An antibody Fv against an archaeal VapC toxin

The binder covers a largely helical surface, with an adjoining loop, on an archaeal VapC family toxin from a type II toxin-antitoxin system. All structures and changes in binding here come from prediction, not measurement.

Target: MTCFIDTSMFVAAYNKKDKYHSDANKILSDAFEGEYGTIYTSDYILNETITLILKRMKNVKIAKQLGNAILSSPRINLVVIDTRIVLNAYTTFIKKSYLFDSFTDYTSYEMTKEYNIEHLLSYDSDFDKVDVNRVY

Starting design: VH: EVQLVESGGGLVQPGGSLRLSCAASGFTFDSIYLNWVRQAPGKGLEWVSYIIVVFDIKYYADSVKGRFTISRDNAKNSLYLQMNSLRAEDTAVYYCARLSAGEGGKATEFHWGQGTLVTVSS VL: DIQLTQSPSSLSASVGDRVTITCQASQDVGNYLNWYQQKPGKAPKLLIYDASKLQTGVPSRFSGSGSGTDFTFTISSLQPEDIATYYCQQYYAPSSITFGGGTKVEIK

Structure prediction before any mutation:
């Protein structure tokens, strides 16, 4: 059993003022308990998460805490996106450019296929356009 | 270098309460987990509680659930363990421990305090 | 709770000997198993994480292997400074973190 956590879930879980915070906190807590099996994320998600906190919050301290939680957690498997996944994501983007608003989302979608991800932990409803089981 | 100093241990009667503190010096916000682990005299290690720092997600061992509360004070760089309804089997040295990011970003820097003794007896 | 059974509870060996300690989990914990060293009067020190990965700064004579329910910790050539009690610790689920009972290692 496997899951993938994207930027929206990490941000909601950290930010006590987020409207989804309580739900995200529970989902992430259950994930760490093994409810969704092996936890994956990617370096593209790490990049997006840190950049978001730096740009919107202008808060280096929180960016470090989130980055450390993603990079250093023994429970989270961080996958470095390789050339094969990038090329597959780009092919999907060229053929179906209407699916997502960011290239990161295309790489996350390809990750769900490559790793047979059973649960996508995400508040991004654009993933409802594709064959993934979104947990929100 | 980060140092962890536990305090607040002592002698208490069964049913009583005690609050342990763990002060961090050389503190950074790079801690991933903060923990309480205890060791009864002449016995092995027993995990008590931890907190996932950035998300404020808290967990407790079954033996202490409902009786102990972990918390932290960011302004004071301090971790607390509020212990209520104490029992003789809670007698132990209580260690504060932190797991932080090491070289290469992995969770490889584990730091323990010296411990504080809690004795629960009539 | 997930129970960890360490074997043996104590052992004596000579300097240079290969020492092997086993840890058996009551259920599948994947590779979420750590090994700690505790010297008398000191706090524990992490040696091996995720079943087989060597913590930074730990000598290469220490190693770990296994997955699921059966795990092995090895000291390839025992040194005088390795006198300690060794603990396995699983962290498969945060609400069920447990340690093994420990293995006391002594020099003959």
């Amino acid at each position: 059993m496997t899951c993938f956590i994207d930027t929206s879930m990490f941000v909601a879980a950290y930010n006590k003022k987020d409207k989804y915070h309580s739900d995200a906190n529970k989902i992430l807590s259950d994930a760490f308990e093994g409810e969704y099996g092996t936890i994956y994320t990617s370096d593209y998600i790490l990049n997006e998460t840190i950049t978001l906190i730096l740009k919107r919050m202008k808060n280096v301290k929180i960016a470090k805490q989130l980055g450390n939680a993603i990079l250093s957690s023994p429970r989270i498997n961080l996958v470095v996106i390789d050339t094969r996944i990038v090329l597959n994501a780009y092919t999907t983007f060229i053929k179906k450019s209407y699916l997502f608003d960011s290239f990161t989302d295309y790489t996350s979608y390809e990750m769900t296929k490559e790793y047979n991800i059973e649960h996508l932990l995400s508040y991004d409803s654009d993933f409802d356009k594709v064959d993934v089981n979104r947990v929100y | 270098e980060v140092q962890l100093v536990e305090s607040g241990g002592g002698l208490v009667q069964p049913g009583g309460s005690l609050r342990l503190s763990c002060a961090a010096s050389g503190f950074t916000f790079d801690s991933i987990y903060l923990n309480w682990v205890r060791q009864a005299p002449g016995k092995g290690l027993e995990w008590v509680s931890y907190i996932i720092v950035v998300f404020d997600i808290k967990y407790y061992a079954d033996s202490v659930k409902g009786r102990f509360t972990i918390s932290r004070d960011n302004a004071k760089n301090s971790l607390y363990l509020q212990m209520n309804s104490l029992r003789a089997e809670d007698t132990a040295v209580y260690y504060c421990a932190r797991l932080s990011a090491g070289e290469g970003g992995k969770a490889t820097e584990f730091h323990w305090g010296q411990g504080t003794l809690v004795t629960v007896s009539s | 709770d997930i129970q960890l059974t360490q074997s043996p509870s104590s052992l004596s060996a000579s300097v240079g000997d290969r020492v092997t300690i086993t840890c058996q989990a009551s259920q599948d914990v994947g590779n979420y198993l750590n090994w700690y060293q505790q010297k008398p009067g000191k706090a524990p020190k992490l040696l091996i994480y995720d079943a087989s990965k060597l913590q930074t700064g730990v000598p290469s004579r220490f190693s770990g292997s296994g997955s699921g329910t059966d795990f092995t910790f090895t000291i390839s050539s025992l040194q005088p400074e390795d006198i300690a009690t060794y603990y396995c610790q699983q962290y498969y689920a945060p609400s069920s973190i447990t340690f093994g009972g420990g293995t006391k290692v002594e020099i003959k």

Numbering is sequential along each chain. Binder residues are marked VH or VL, and unmarked residues are the target's. The incumbent is the best design so far, initially the starting one.

Q: Does the mutant with VH Y33→L, VH V54→S, VH G105→E and VL S95→D exceed, retain or fall short of the incumbent's predicted binding?

A: It falls far short and is dropped. Originally, VH Y33 hydrogen-bonds to S73, VH V54 rests against Q65 and L66, the VH G105 backbone bonds to S72, and VL S95 bonds to E33. An aspartate near E33 might be repelled, but the mutant cannot be placed reliably, and no single substitution can be blamed.

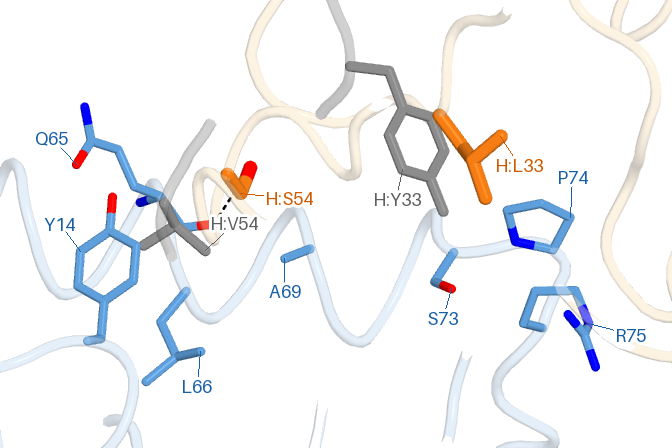
VH V54→S and VH Y33→L near Q65, L66, S73 and P74, with old side chains gray, new ones orange and target residues blue. Only one of the repeated predictions is pictured each time, with dashes for its possible hydrogen bonds; a bond that most other predictions lack is treated as absent in the text.

Q: If we make VH G105→P, do we lose predicted affinity?

A: Yes, it falls, and the incumbent stands. Glycine's backbone bond to S72 gives way to no lasting contact. VH F55 also leaves F32, and VL S95 loses its backbone bond to E33. In this setting, the rigid proline may shift how the binder sits.

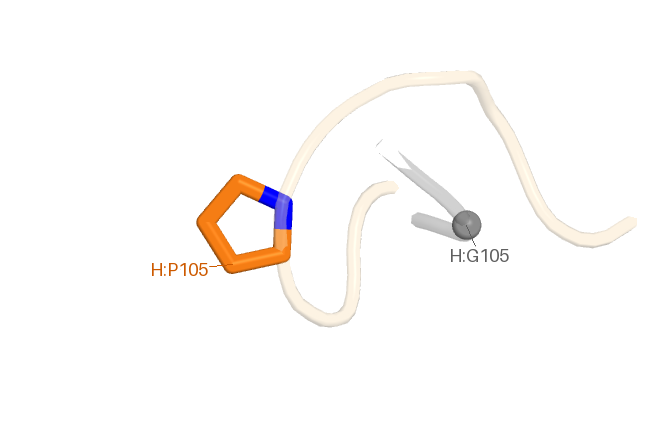
VH G105→P, with the old binder overlaid on the new pose and no target residue close enough to draw.

Q: Were the binder to carry VH F55→W, how would it fare?

A: Likely better, and it becomes the incumbent. The CDR-H2 phenylalanine lies among A13, Y14, L28, F32 and L66, its backbone bonded to N25. Tryptophan keeps all this, reaches F10 and A69, and hydrogen-bonds to the F10 backbone. The larger ring probably fills this hydrophobic pocket better while satisfying a polar group within it.

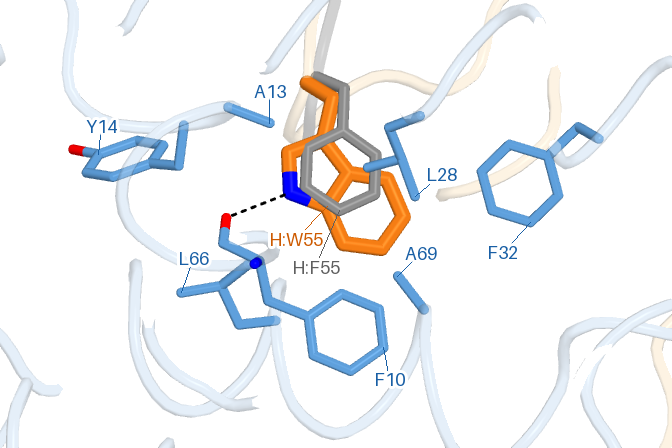
VH F55→W among F10, A13, Y14, L28, F32, L66 and A69.

Q: Does VH I57→L exceed, retain or fall short of the incumbent's predicted binding?

A: It falls short and is set aside. Leucine keeps isoleucine's contacts with L28, S29 and F32 and adds N25, but nearby VH Y59 loses its hydrogen bond to the S29 backbone. The different branching may disturb that neighbour.

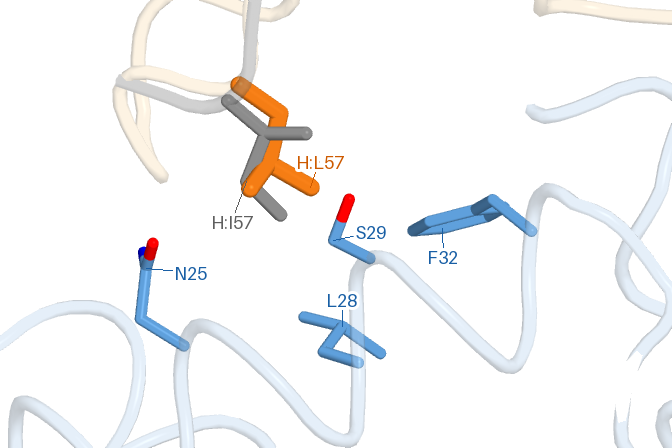
VH I57→L beside N25, L28, S29 and F32.

Q: If we make VH Y59→E and VL S95→R, do we lose predicted affinity?

A: Yes, heavily, so neither is kept. The tyrosine bonds to both the side chain and backbone of S29 and leans on E33. Glutamate loses the backbone bond and brings negative charge close to E33. Arginine replaces serine's hydrogen bonds to E33 with a salt bridge. Repulsion is a plausible cause, though the substitutions are not separated.

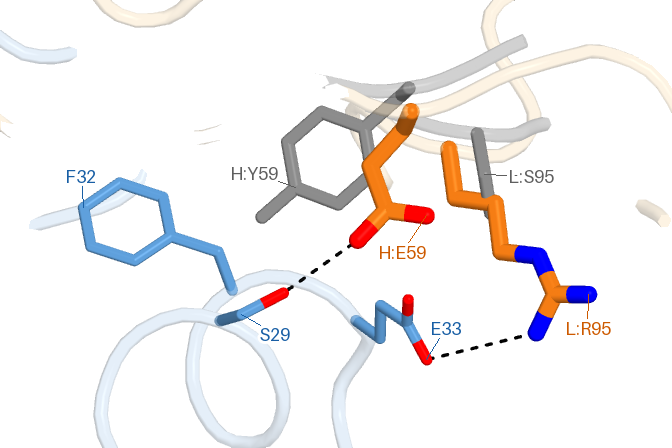
VH Y59→E and VL S95→R near S29, F32 and E33.

Q: Were the binder to carry VH D30→F and VL Y92→A, how would it fare?

A: Likely worse, leaving the incumbent in place. Aspartate only grazes N68, and phenylalanine merely brushes K61 and N68, polar partners offering a ring little. Alanine loses tyrosine's backbone bond to R75, and VH Y33 loses its hold on A69 and S73. Either substitution could be responsible.

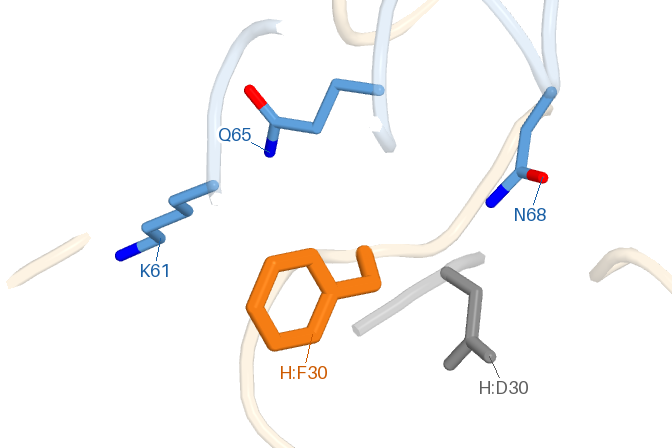
VH D30→F near K61, Q65 and N68.

Q: Does VH K106→T exceed, retain or fall short of the incumbent's predicted binding?

A: It falls short and is discarded. This CDR-H3 lysine lies against P74 and hydrogen-bonds to the backbone of S73 and I76. Threonine, probably too short to reach, makes no consistent contact, and the VH A107 backbone bond to S72 also goes.

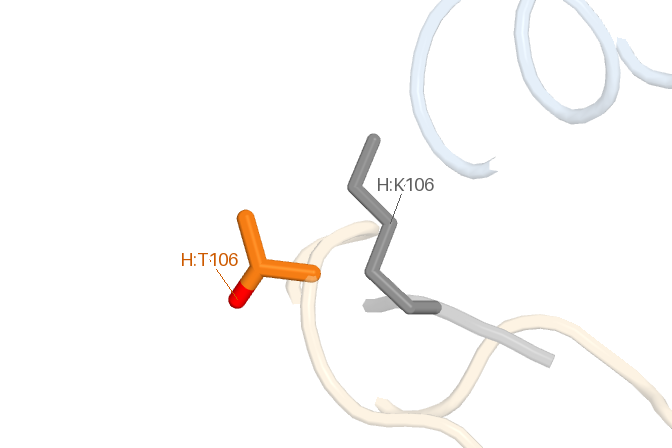
VH K106→T, with the old binder overlaid on the new pose and no target residue near enough to show.

Q: If we make VH G105→P and VH A107→E, do we lose predicted affinity?

A: Yes, by a wide margin, and the incumbent stays. Glycine skims L71 and S72, whereas proline skims N68. Alanine touches S72 and bonds to it backbone to backbone, but glutamate finds no stable partner. VH K106 also loses its bonds to S73 and I76, suggesting that the pair displaces CDR-H3.

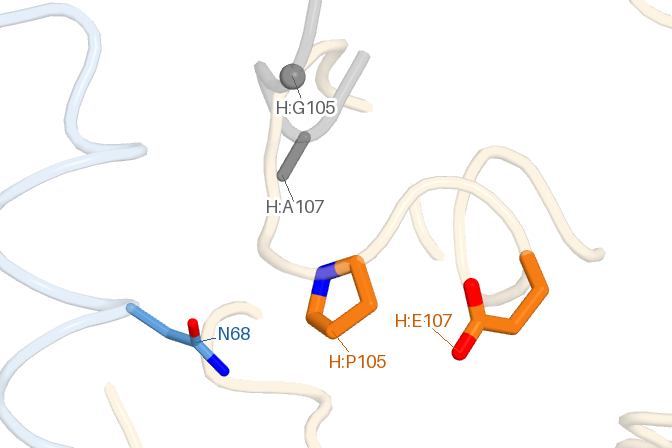
VH G105→P and VH A107→E near N68, with the old binder overlaid on the new pose.

Q: Were the binder to carry VH W55→D and VH G105→N, how would it fare?

A: Likely much worse, so both are dropped. No dependable pose emerges. Glycine was only lightly touching L71 and S72, while tryptophan filled the hydrophobic pocket. Putting a small, charged aspartate there is the likelier culprit, although it is not tested alone.

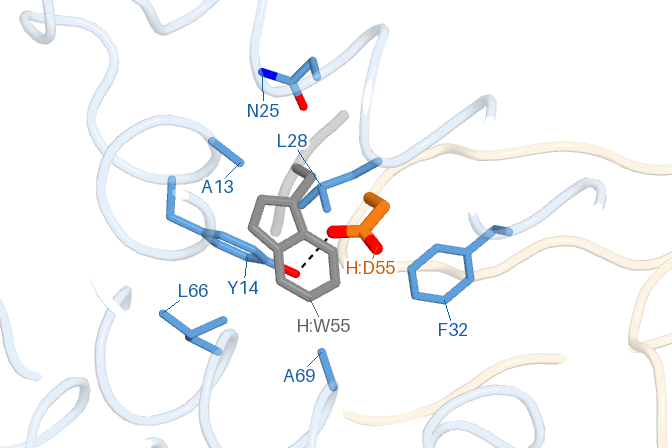
VH W55→D with A13, Y14, N25, L28, F32, L66 and A69.

Q: Does VH F29→H exceed, retain or fall short of the incumbent's predicted binding?

A: It roughly retains it and is not adopted. Phenylalanine in CDR-H1 hardly meets N68, whereas histidine contacts K64 and bonds to N68 through its backbone. VL S95 loses its backbone bond to E33, so gains and losses may cancel.

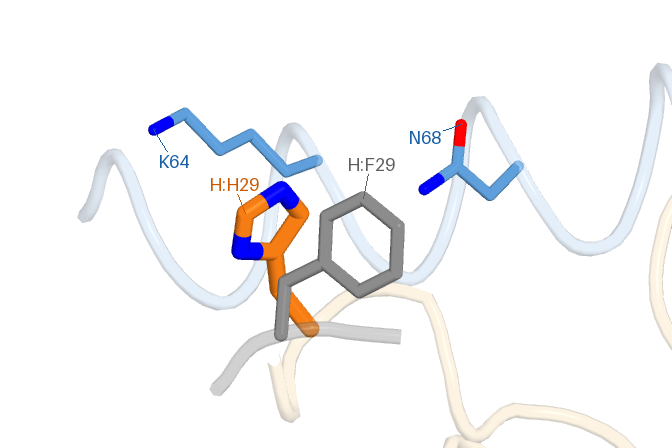
VH F29→H beside K64 and N68.

Q: If we make VH F29→R, VH I32→L, VH A107→G and VL S95→M, do we lose predicted affinity?

A: Yes, and none is carried forward. Arginine grazes Q65 instead of N68, and leucine keeps N68 and A69 while exchanging Q65 for S72. Glycine gives up alanine's backbone bond to S72, and methionine gives up serine's bonds to E33. The lost hydrogen bonds may explain the decline.

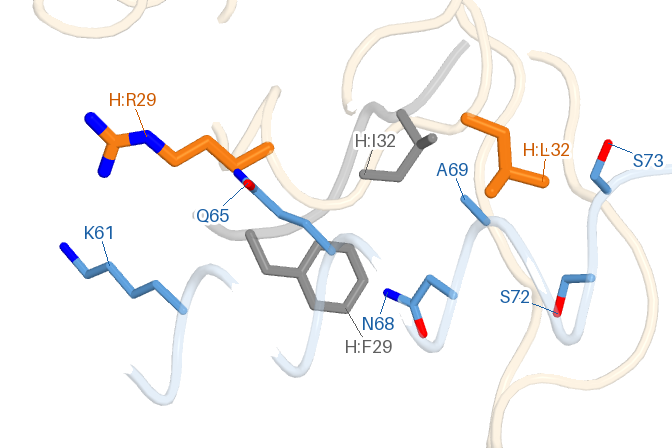
VH I32→L and VH F29→R near K61, Q65, N68, A69 and S72.

Q: Were the binder to carry VH F29→D and VL A93→R, how would it fare?

A: Likely better, making this mutant the incumbent. Aspartate trades a faint contact with N68 for faint ones with K61 and Q65. Alanine rests on E33, whereas arginine hydrogen-bonds to its backbone. VL Y91 and VL P94 also gain contacts with R75. Both new charges may suit their surroundings, but neither forms a salt bridge or earns the credit alone.

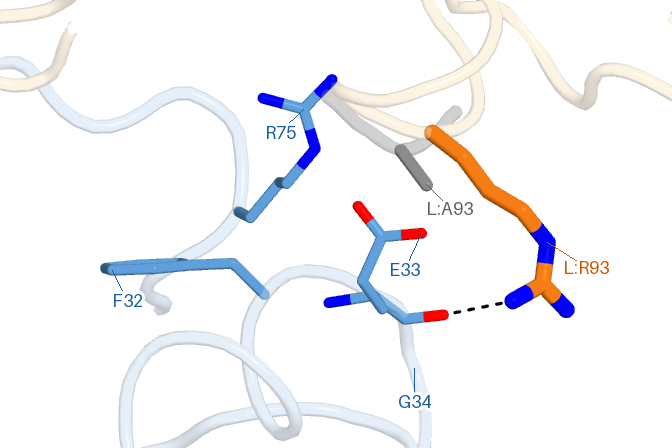
VL A93→R near F32, E33, G34 and R75.

Q: On this new incumbent, does VH I57→L exceed, retain or fall short of its predicted binding?

A: It falls short and is again rejected. Leucine once more adds N25 while VH Y59 loses its bond to the S29 backbone, and VL P94 now leaves E33 and R75. The repetition strengthens the inference that isoleucine's shape supports its neighbour.

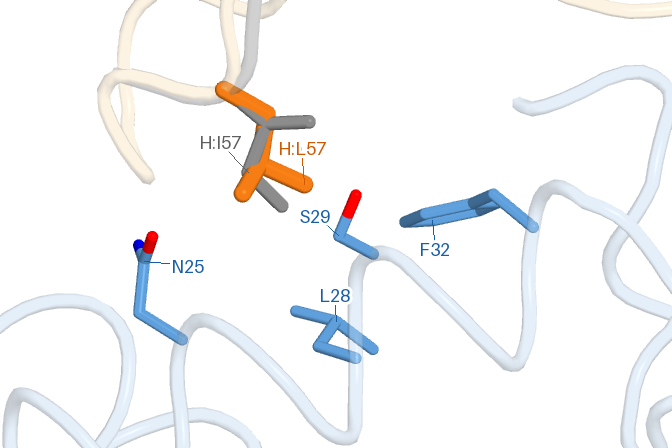
VH I57→L with N25, L28, S29 and F32.

Q: If we make VH G105→P, VL Y32→F, VL L33→F and VL Y92→V, do we lose predicted affinity?

A: No, we gain it, and all are kept. Proline settles against L71, which glycine only skimmed. Phenylalanine at VL 32 adds R75 to tyrosine's contact with P74, and valine makes a backbone bond to R75, which VL Y92 scarcely reached. VL 33 has no regular target contact before or after. Closer packing may explain the gain, but since proline alone hurt earlier, it either depends on context or is outweighed here.

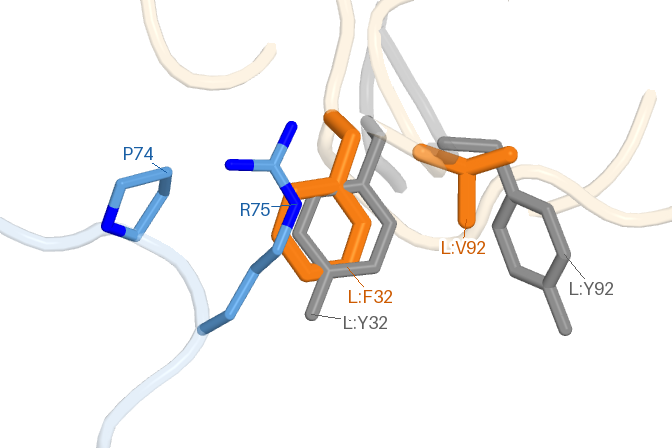
VL Y32→F and VL Y92→V beside P74 and R75.

This mutant is the best overall, with a confidently modelled interface and far better predicted binding than the start. It carries VH F29→D, VH F55→W, VH G105→P, VL Y32→F, VL L33→F, VL Y92→V and VL A93→R.

Final design: VH: EVQLVESGGGLVQPGGSLRLSCAASGFTDDSIYLNWVRQAPGKGLEWVSYIIVVWDIKYYADSVKGRFTISRDNAKNSLYLQMNSLRAEDTAVYYCARLSAGEGPKATEFHWGQGTLVTVSS VL: DIQLTQSPSSLSASVGDRVTITCQASQDVGNFFNWYQQKPGKAPKLLIYDASKLQTGVPSRFSGSGSGTDFTFTISSLQPEDIATYYCQQYVRPSSITFGGGTKVEIK

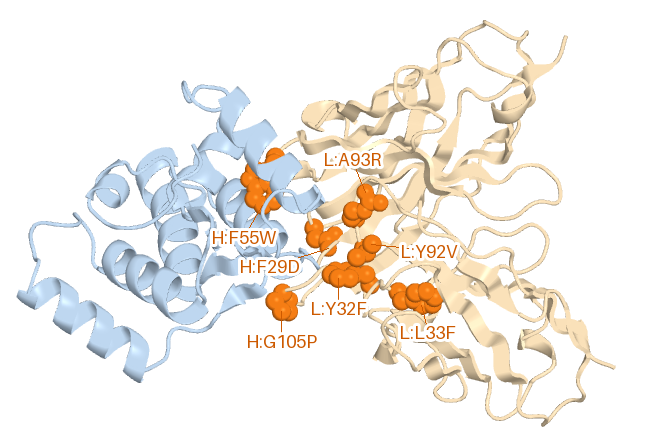
The final complex, target pale blue and binder pale orange, with side chains that differ from the start as orange spheres.

The predictions favor a large aromatic at VH 55, ideally tryptophan, filling the pocket around F10, Y14, L28, F32 and L66 and bonding to the F10 backbone. Around it they favor isoleucine at VH 57, tyrosine at VH 59 for S29, and a small hydrogen-bonding serine at VL 95 for E33. In the final model, VH D30 forms a salt bridge with K61, aromatics at VL 32 and VL 91 cover P74, and the backbones of VL 91 and VL 92 hold R75.

They disfavor leucine at VH 57 and threonine at VH 106, although the lysine's contacts are absent from the final model. Proline at VH 105 is supported only alongside the accompanying VL substitutions. On evidence from combined mutants, they also argue against acidic side chains in the pocket or beside E33.